Designing a minibinder for D,D-heptose 1,7-bisphosphate phosphatase

The target is the bacterial sugar phosphatase D,D-heptose 1,7-bisphosphate phosphatase.

Target sequence: MKNKAIFLDRDGVLNRVTVVDGVPQSAKSLSEFIMFDDVPDALDALKKMGFLLIVITNQPDVARGTIKKEAVEDIHHYLKKKFPIDAIYSCYHDNKDACDCRKPKSGLITDAAKYYNISLRSSFVIGDRWKDMLAGKNAQCRTIFLDAGYAETKKHTVVADCVVRSLKEAVEWISALTSE

Its site includes a strand around Thr157 to Val163, nearby loops and a helix bearing Trp130, Leu134 and Lys137. The starting binder, our first lead, has 67 residues and lays its first strand along the target's, with a helix alongside.

Starting binder: RRDYRERWNFGVYKRTDSGEYEILARVEIYRRRDGSYRIKILEIASPNATEEEVRRILRDFLRLLEQ

Computed backbone of the complex, before any changes:
């Protein structure tokens, strides 16, 4: 029997981001890491539905030198210690690196699916960027776009299974589908 | 005769001037065994949306999937 998973973006889904010149910025340290209020209960609810919870995040600021890798790992250690997150997969590559793991590519999702014996067709991707929707679709997951309200986004169209405004709403949509 | 490997149901959404996303259409996408796609528009949900606009958005989306 294969497992099912929720693949979660970190920034803008689990934690608040600062927008500078229209660009969301990752938290530079654990002290700047502020989770959305609905996230703890949402993660518990998803876990109770039998999902593995797997974070998939691009962290190119490590390659760019604007965030220390140790700071990213501190945040991820905190997340795994405090919440029912089964795994965190990070791509530290920049845009110009020729890797398979940086979203919109699906390498981190497919690696996790192989390791945890996950049925991707029974799994969901939740993200706040178009790259998340592409990574999820490339991996054959259902896709949920979380509308964080960024007025400066350049993407005017979204193709997704669902658009929600919070992780709580995503949980409600998933629950309605899986209780059939 | 059906030659589909996969079938998907999607919403096609467009960002309004207020920053909110509104649905233009509900669609089904079928991936054939040769890797090509068939697009079926189930509903045009916006009065100003056209099938041509929706198909263009979906073709652009599908091209990005192939990268």
């Amino acid at each position: 029997m294969k497992n099912k998973a929720i693949f979660l973006d970190r920034d803008g889904v689990l934690n608040r981001v600062t927008v500078v010149d229209g660009v969301p910025q990752s938290a530079k340290s654990l002290s700047e890491f502020i989770m959305f209020d609905d996230v703890p209960d949402a993660l518990d609810a998803l876990k109770k539905m039998g999902f593995l919870l797997i974070v998939i995040t691009n962290q190119p600021d490590v390659a760019r030198g604007t965030i220390k890798k140790e700071a990213v790992e501190d945040i991820h250690h905190y997340l795994k210690k405090k919440f029912p997150i089964d795994a965190i997969y990070s791509c530290y590559h920049d845009n110009k690196d020729a890797c398979d793991c940086r979203k919109p590519k699906s390498g981190l999702i497919t690696d996790a699916a192989k390791y945890y014996n996950i049925s991707l067709r029974s799994s969901f991707v939740i993200g706040d960027r178009w790259k998340d929707m592409l990574a999820g679709k490339n991996a054959q997951c259902r896709t949920i776009f979380l509308d964080a309200g960024y007025a400066e986004t350049k993407k005017h169209t979204v193709v997704a299974d669902c658009v929600v405004r919070s992780l709580k709403e995503a949980v409600e949509w998933i629950s309605a589908l899986t209780s059939e | 005769r059906r030659d589909y490997r996969e079938r998907w149901n999607f919403g096609v959404y467009k960002r309004t001037d207020s920053g909110e996303y509104e649905i233009l259409a509900r669609v089904e996408i079928y991936r054939r065994r040769d890797g090509s796609y068939r697009i079926k528009i189930l509903e045009i949900a916006s009065p100003n949306a056209t099938e041509e606009e929706v198909r263009r958005i979906l073709r652009d989306f599908l091209r990005l999937l192939e990268q």

All structures and binding changes here come from computation, not experiment. Edits always refer to the binder.

1. Problem: Binder Tyr13 pairs its backbone with target Val158, Tyr21 rests on target Asp147, Val158 and Val163, and Leu64 grazes the target helix. What do Y13W, Y21D and L64F do? Solution: Predicted binding is weaker, with no reliable placement. Aspartate may be a poor fit beside two valines and an acid, though the edits are not tested separately.

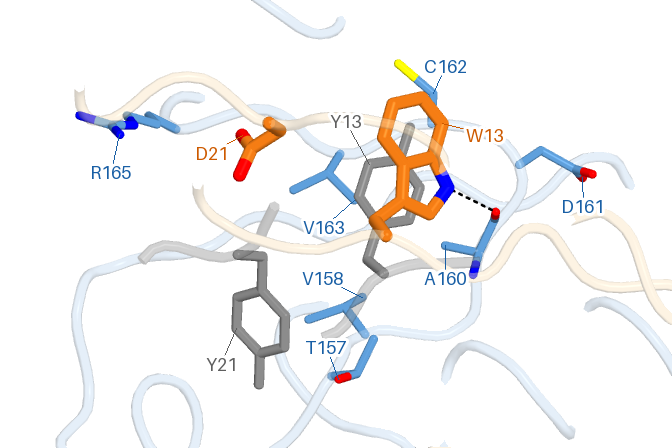
Y13W and Y21D near target Val158 and Val163, with old side chains gray, new ones orange and target residues blue. Only one of the repeated predictions is pictured each time, with dashes for its possible hydrogen bonds; the text counts only contacts that most of the models share.

2. Problem: On the binder helix, Phe61 covers target Leu134 and Val159, while Leu65 and, lightly, Leu64 meet target Leu134. How do F61D, L64F and L65F fare? Solution: The variant comes out behind in the prediction, its position uncertain. Putting a charge against this hydrophobic patch is a likely cost.

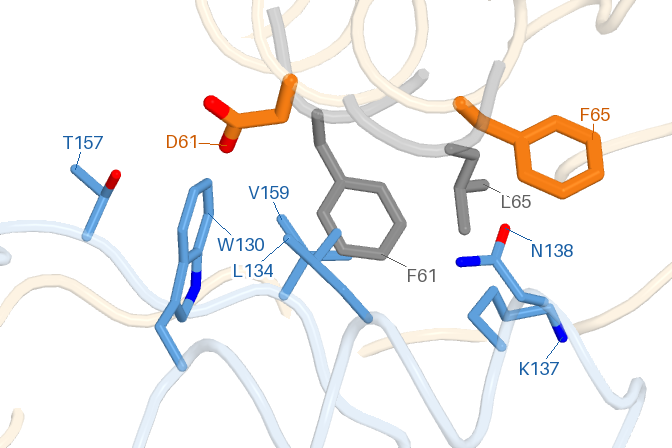
F61D and L65F, overlaid on the earlier pose, near target Leu134 and Val159.

3. Problem: Binder Asn9 brushes target Asp161, and Phe61 and Leu65 share target Leu134. What follows from N9D, F61M and L65M? Solution: The variant is predicted to bind more weakly and has no dependable pose. Asp9 may repel the target's acid, and methionine may cover less than the ring at 61.

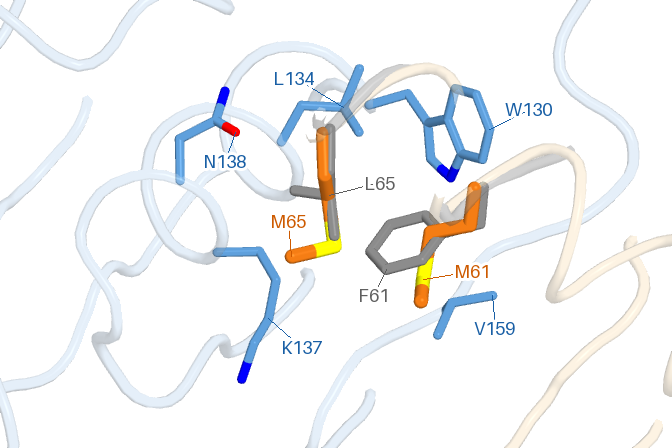
F61M and L65M, overlaid on the earlier pose, near target Leu134 and Lys137.

4. Problem: Binder Tyr13 and Tyr21 both touch target Val163, and Leu65 touches target Leu134. What about Y13W, Y21M and L65M? Solution: Predicted binding is stronger, and this becomes the current lead. Trp13 adds contacts with target Val158 and Cys162 and a hydrogen bond to the Ala160 backbone. Met21 keeps the target's valines but loses Asp147 and a bond to Lys155, while Met65 meets target Lys137. The larger ring plausibly covers the strand better, although Y13W and L65M each also appear in a losing variant.

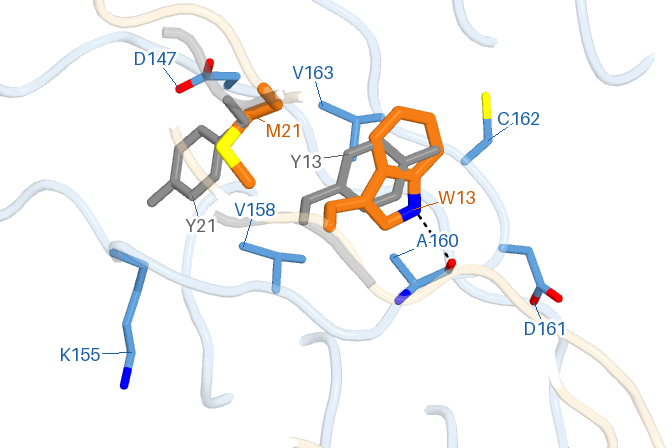
Y13W and Y21M near target Val158, Ala160, Cys162 and Val163.

5. Problem: Binder Leu58, Phe61 and Leu64 together cover target Leu134, Lys137 and Val159, while Arg31 has no lasting contact. What do R31N, L58Q, F61V and L64Q bring? Solution: The variant falls behind in the prediction and cannot be placed reliably. Two polar side chains and a smaller one probably erode the helix's hydrophobic face.

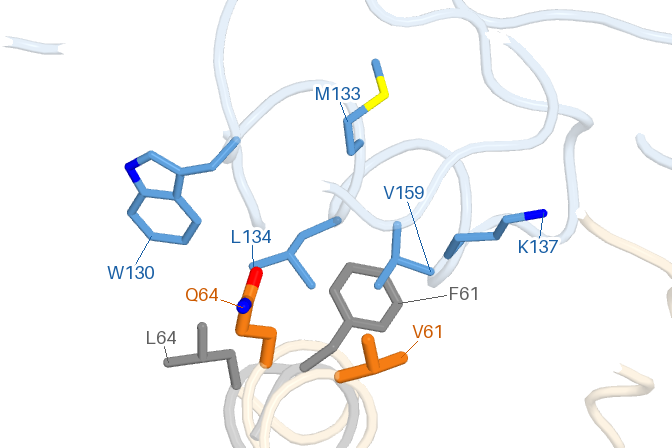
F61V and L64Q, overlaid on the earlier pose, near target Leu134 and Val159.

6. Problem: Binder Glu6 hydrogen-bonds to target Gln140, Phe10 lies against target Lys137, Val159 and Asp161, and Arg31 remains uninvolved. How do E6Y, F10Y and R31S compare? Solution: Predicted binding is about the same, so the current lead stays. Tyr6 only skims target Gln140, Tyr10 trades target Asp161 for Ala160, and Phe61 gains target Met133. Small gains and losses may cancel.

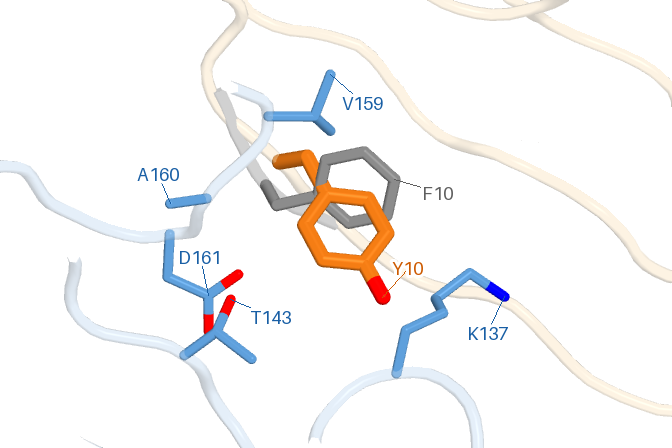
F10Y near target Lys137, Val159 and Ala160.

7. Problem: Binder Arg15 forms a salt bridge with target Asp147 and pairs its backbone with His156, while Arg7 and Gln67 graze target Arg121 and Lys105, respectively. What happens with R7E, R15A and Q67D? Solution: The variant is predicted to bind more weakly, with an uncertain pose. Alanine cannot form the salt bridge, which may explain the drop.

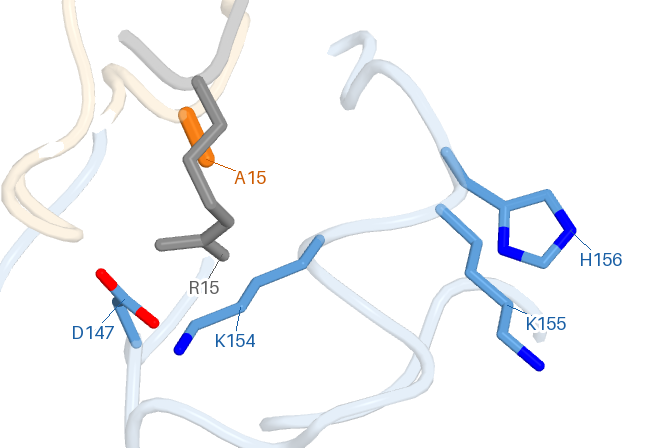
R15A near target Asp147 and His156.

8. Problem: Binder Arg15 reaches target Asp147, Met21 sits on target Val158 and Val163, and Ile57 meets target Thr157. Where do R15N, M21L and I57M lead? Solution: Predicted binding is weaker, and no trustworthy pose emerges. The other swaps stay hydrophobic, so the short, neutral Asn15 is a natural suspect.

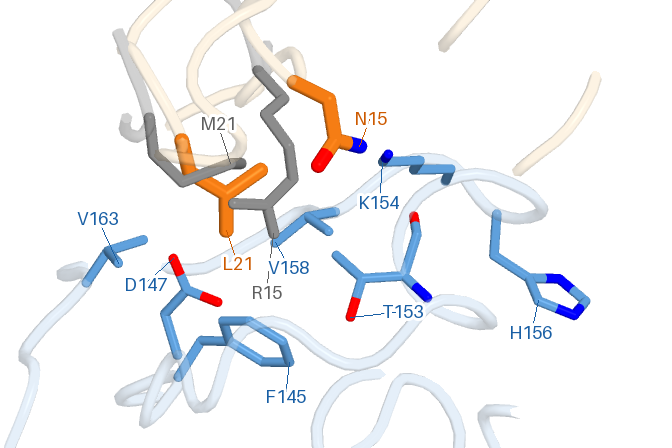
M21L and R15N near target Asp147, Val158 and Val163.

9. Problem: Binder Asn9 skims target Lys137 and Asp161, Lys14 leans on target Thr157, and Arg15 pairs with target Asp147. What do N9R, K14Q and R15H change? Solution: The variant comes out behind in the prediction, without a clear placement. Histidine, shorter than arginine and mostly uncharged, probably cannot maintain the salt bridge.

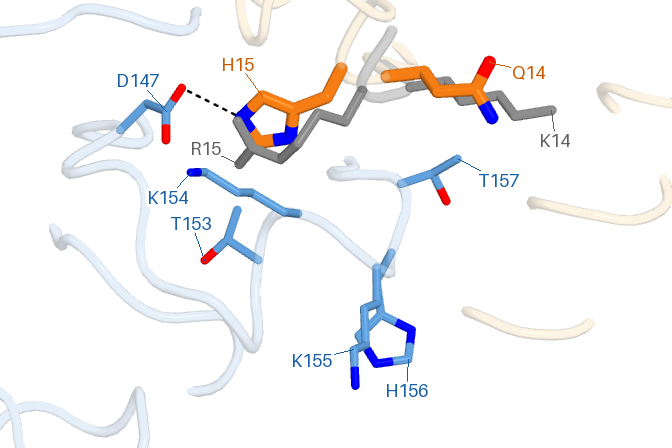
R15H and K14Q near target Asp147, His156 and Thr157.

10. Problem: Binder Glu6 bonds to target Gln140, Arg15 to target Asp147, and Met21 covers the target's Val158 and Val163. How do E6Q, R15E and M21R fare? Solution: Predicted binding is far weaker, and the pose is unreliable. Glu15 would face a like charge and Arg21 would bring charge onto the valines, both plausible penalties.

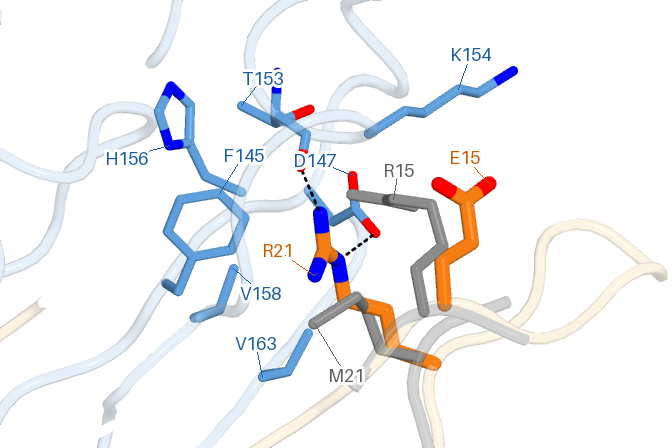
M21R and R15E near target Asp147, Val158 and Val163.

11. Problem: Binder Phe10 touches target Lys137, Val159 and Asp161, Gly11 pairs its backbone with target Ala160, and Glu43 has no steady contact. What comes of F10M, G11Q and E43R? Solution: The variant is predicted to bind much more tightly and becomes the current lead. Met10 exchanges target Asp161 for Ala160. Gln11 keeps the pairing and adds a hydrogen bond to the target's Asp161 backbone, while Arg43 stays uninvolved and Trp13 loses its added contacts. The new bond may help, and glutamine generally suits a strand better than glycine, but no edit is isolated.

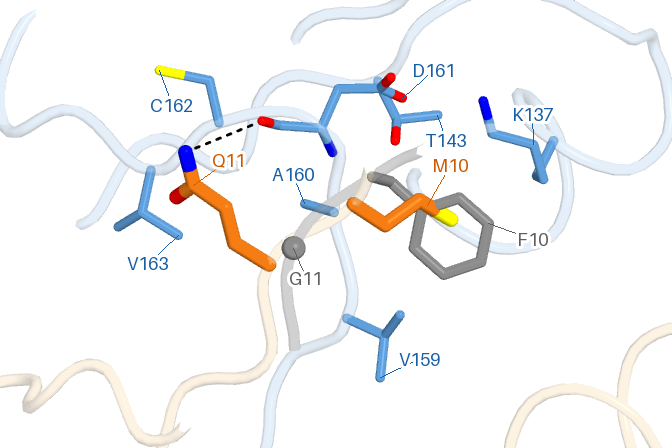
F10M and G11Q near target Val159, Ala160 and Asp161.

12. Problem: Binder Asn9 brushes target Asp161, Lys14 brushes target His156 and Thr157, and Met21 rests on target Asp147 and Val158. What do N9K, K14H and M21I do? Solution: The variant lands far behind in the prediction, with no settled pose. Branched isoleucine may fit less well than flexible methionine, but the contacts do not explain so large a fall.

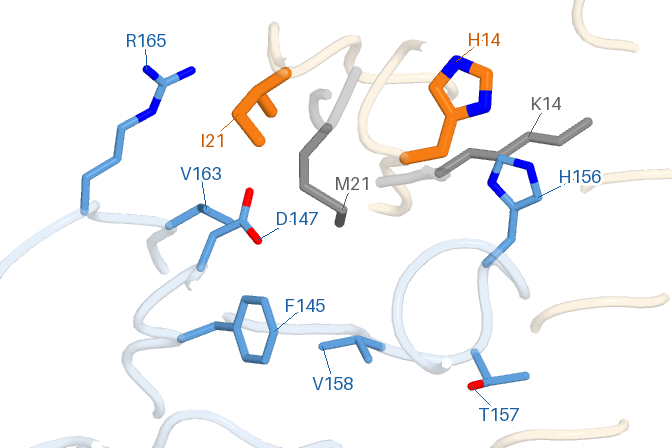
M21I and K14H near target Asp147, Thr157 and Val158.

13. Problem: Binder Glu6 forms a salt bridge with target Arg121, Met10 meets target Lys137, Val159 and Ala160, and Trp13 lies on target Val163. What about E6G, M10A and W13F? Solution: Predicted binding is weaker, and the pose shifts. Gly6 loses contact and Ala10 only skims the target strand, while Phe13 keeps the pairing and touches target Val158, Ala160, Cys162 and Val163. Met21 moves from target Asp147 to Val163. Trimming positions 6 and 10 seems the likelier cost.

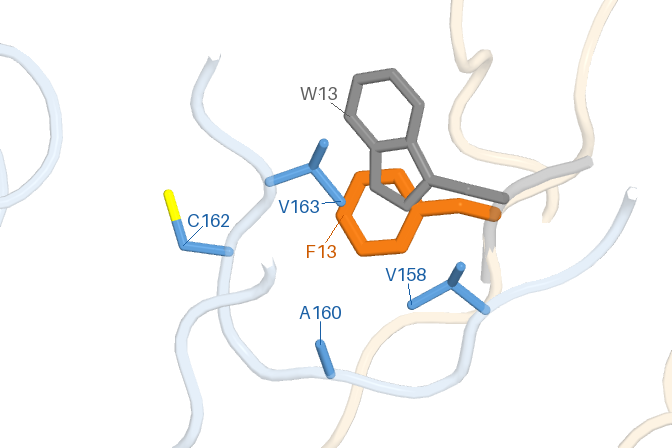
W13F near target Val158, Ala160, Cys162 and Val163.

14. Problem: Binder Arg5 grazes target Arg121, Trp13 touches target Val163, and Met21 touches target Asp147 and Val158. How do R5V, W13F and M21L compare? Solution: The variant is predicted to bind much more weakly and lacks a credible pose. Changing both side chains over the target's valines may spoil their joint fit, though the cause is unclear.

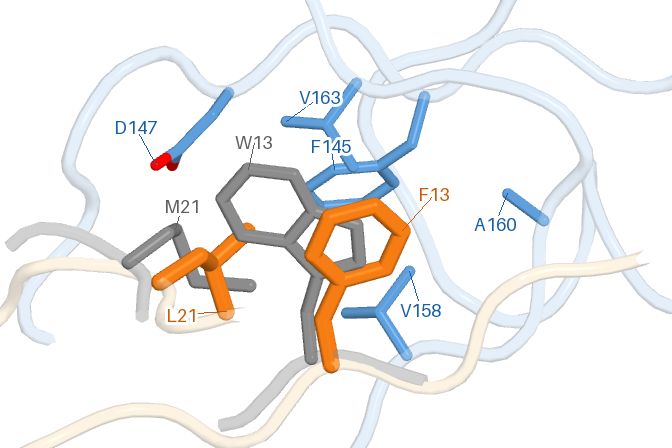
W13F and M21L near target Val158 and Val163.

15. Problem: Binder Met10 and Leu58 both contact target Val159, and Lys14 lightly meets target His156 and Thr157. What follows from M10F, K14R and L58P? Solution: Predicted binding is far weaker, with no reliable placement. Earlier leads carry Phe10 and arginine keeps the charge at 14, so proline disrupting the binder helix is the likeliest reason.

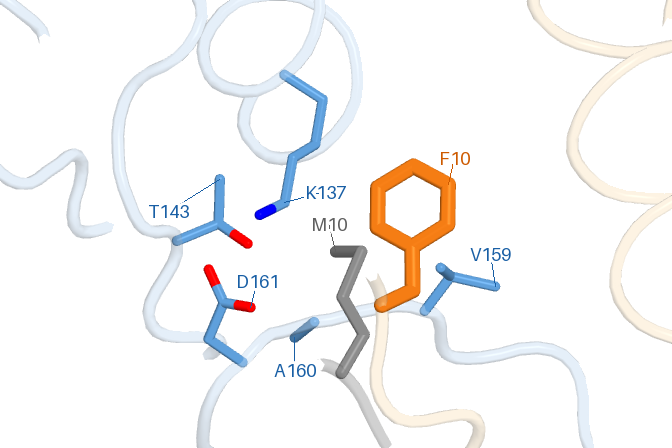
M10F near target Lys137, Val159 and Ala160.

16. Problem: Binder Glu20 forms a salt bridge with target Arg165, while Asp17, Val27 and Asp60 make no lasting contact. What do D17E, E20R, V27N and D60E bring? Solution: The variant comes out ahead in the prediction and becomes the current lead. Only Glu60 among the new residues holds a target contact, against Trp130, and the salt bridges from positions 6 and 20 disappear. Binder Trp8 and Asn9 gain hydrogen bonds with target Lys137. Glutamate's longer reach and these bonds may outweigh the losses, but the contacts give only a partial explanation.

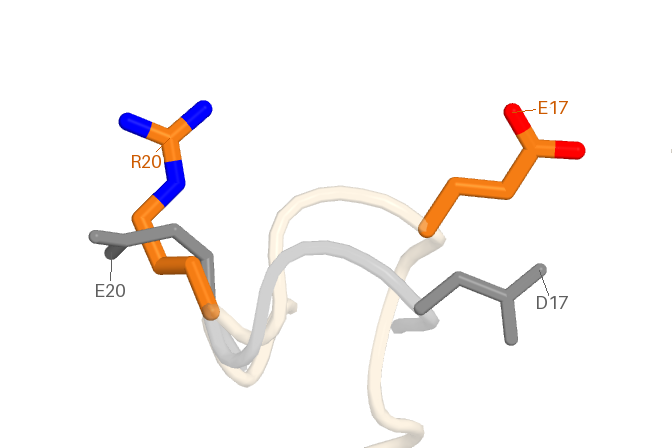
E20R and D17E, with the old binder overlaid on the new pose and no target residue close enough to draw.

17. Problem: Binder Asn9 bonds through its backbone to target Lys137, Lys14 and Ile57 touch target Thr157, and Phe61 spans target Trp130, Met133, Leu134, Lys137 and Val159. How do N9Y, K14L, I57V and F61W fare? Solution: The variant is predicted to bind far more weakly. Tyr9 and Val57 keep their contacts, Leu14 moves to target His156, and Trp61 loses target Trp130 and Lys137. Binder Met65 also loses a bond to target Asn138. The bulkier ring may seat the helix less well, though the other edits could contribute.

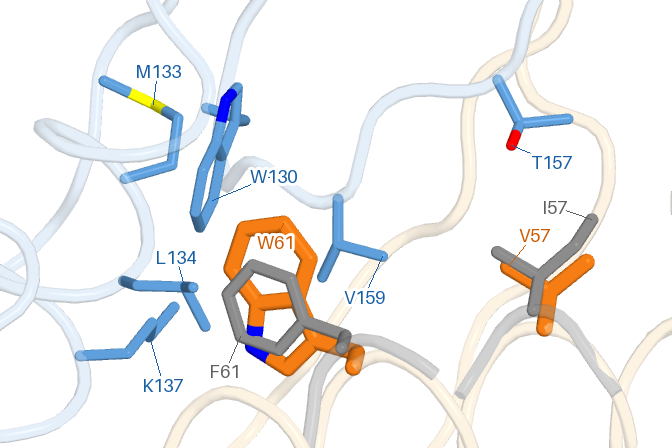
F61W and I57V near target Trp130, Leu134, Lys137 and Thr157.

The best design is variant 16, which carries the edits of variants 4, 11 and 16. It is predicted to bind much more tightly than the start, with a confidently modelled interface.

Final binder: RRDYRERWNMQVWKRTESGRMEILARNEIYRRRDGSYRIKILRIASPNATEEEVRRILREFLRLMEQ

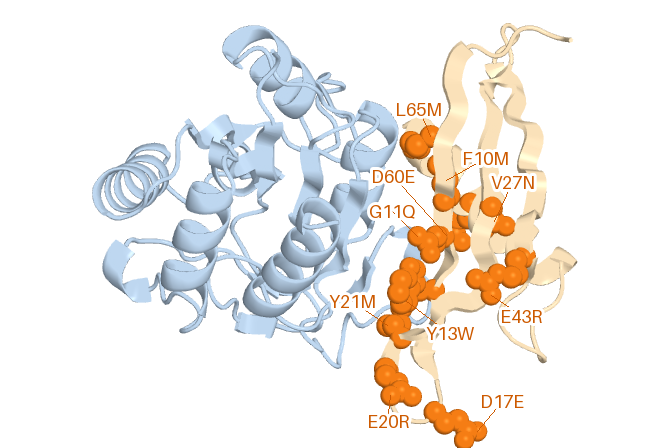
The final complex, with the target pale blue, the binder pale orange and side chains that differ from the start as orange spheres.

Because edits come in groups, each preference is an inference. The predictions favor a binder strand whose positions 11, 13 and 15 pair with the backbone of target Ala160, Val158 and His156. Along it, they favor a sizeable hydrophobic residue at 10, glutamine at 11 to reach the target's Asp161 backbone, and arginine at 15 for target Asp147. Binder Trp13 and Met21 cover the target's Val158 and Val163, while Trp8 and Asn9 engage target Lys137.

On the binder helix, the predictions favor Phe61 at the centre of the target's Trp130, Leu134 and Val159 patch, with hydrophobic neighbours at 57, 58, 64 and 65 and Glu60 at the edge. They disfavor charge at 21 or 61, a polar helix face and proline within the helix. Every variant that replaces Arg15, Met21 or Phe61 comes out behind in the prediction, even when the replacement looks mild.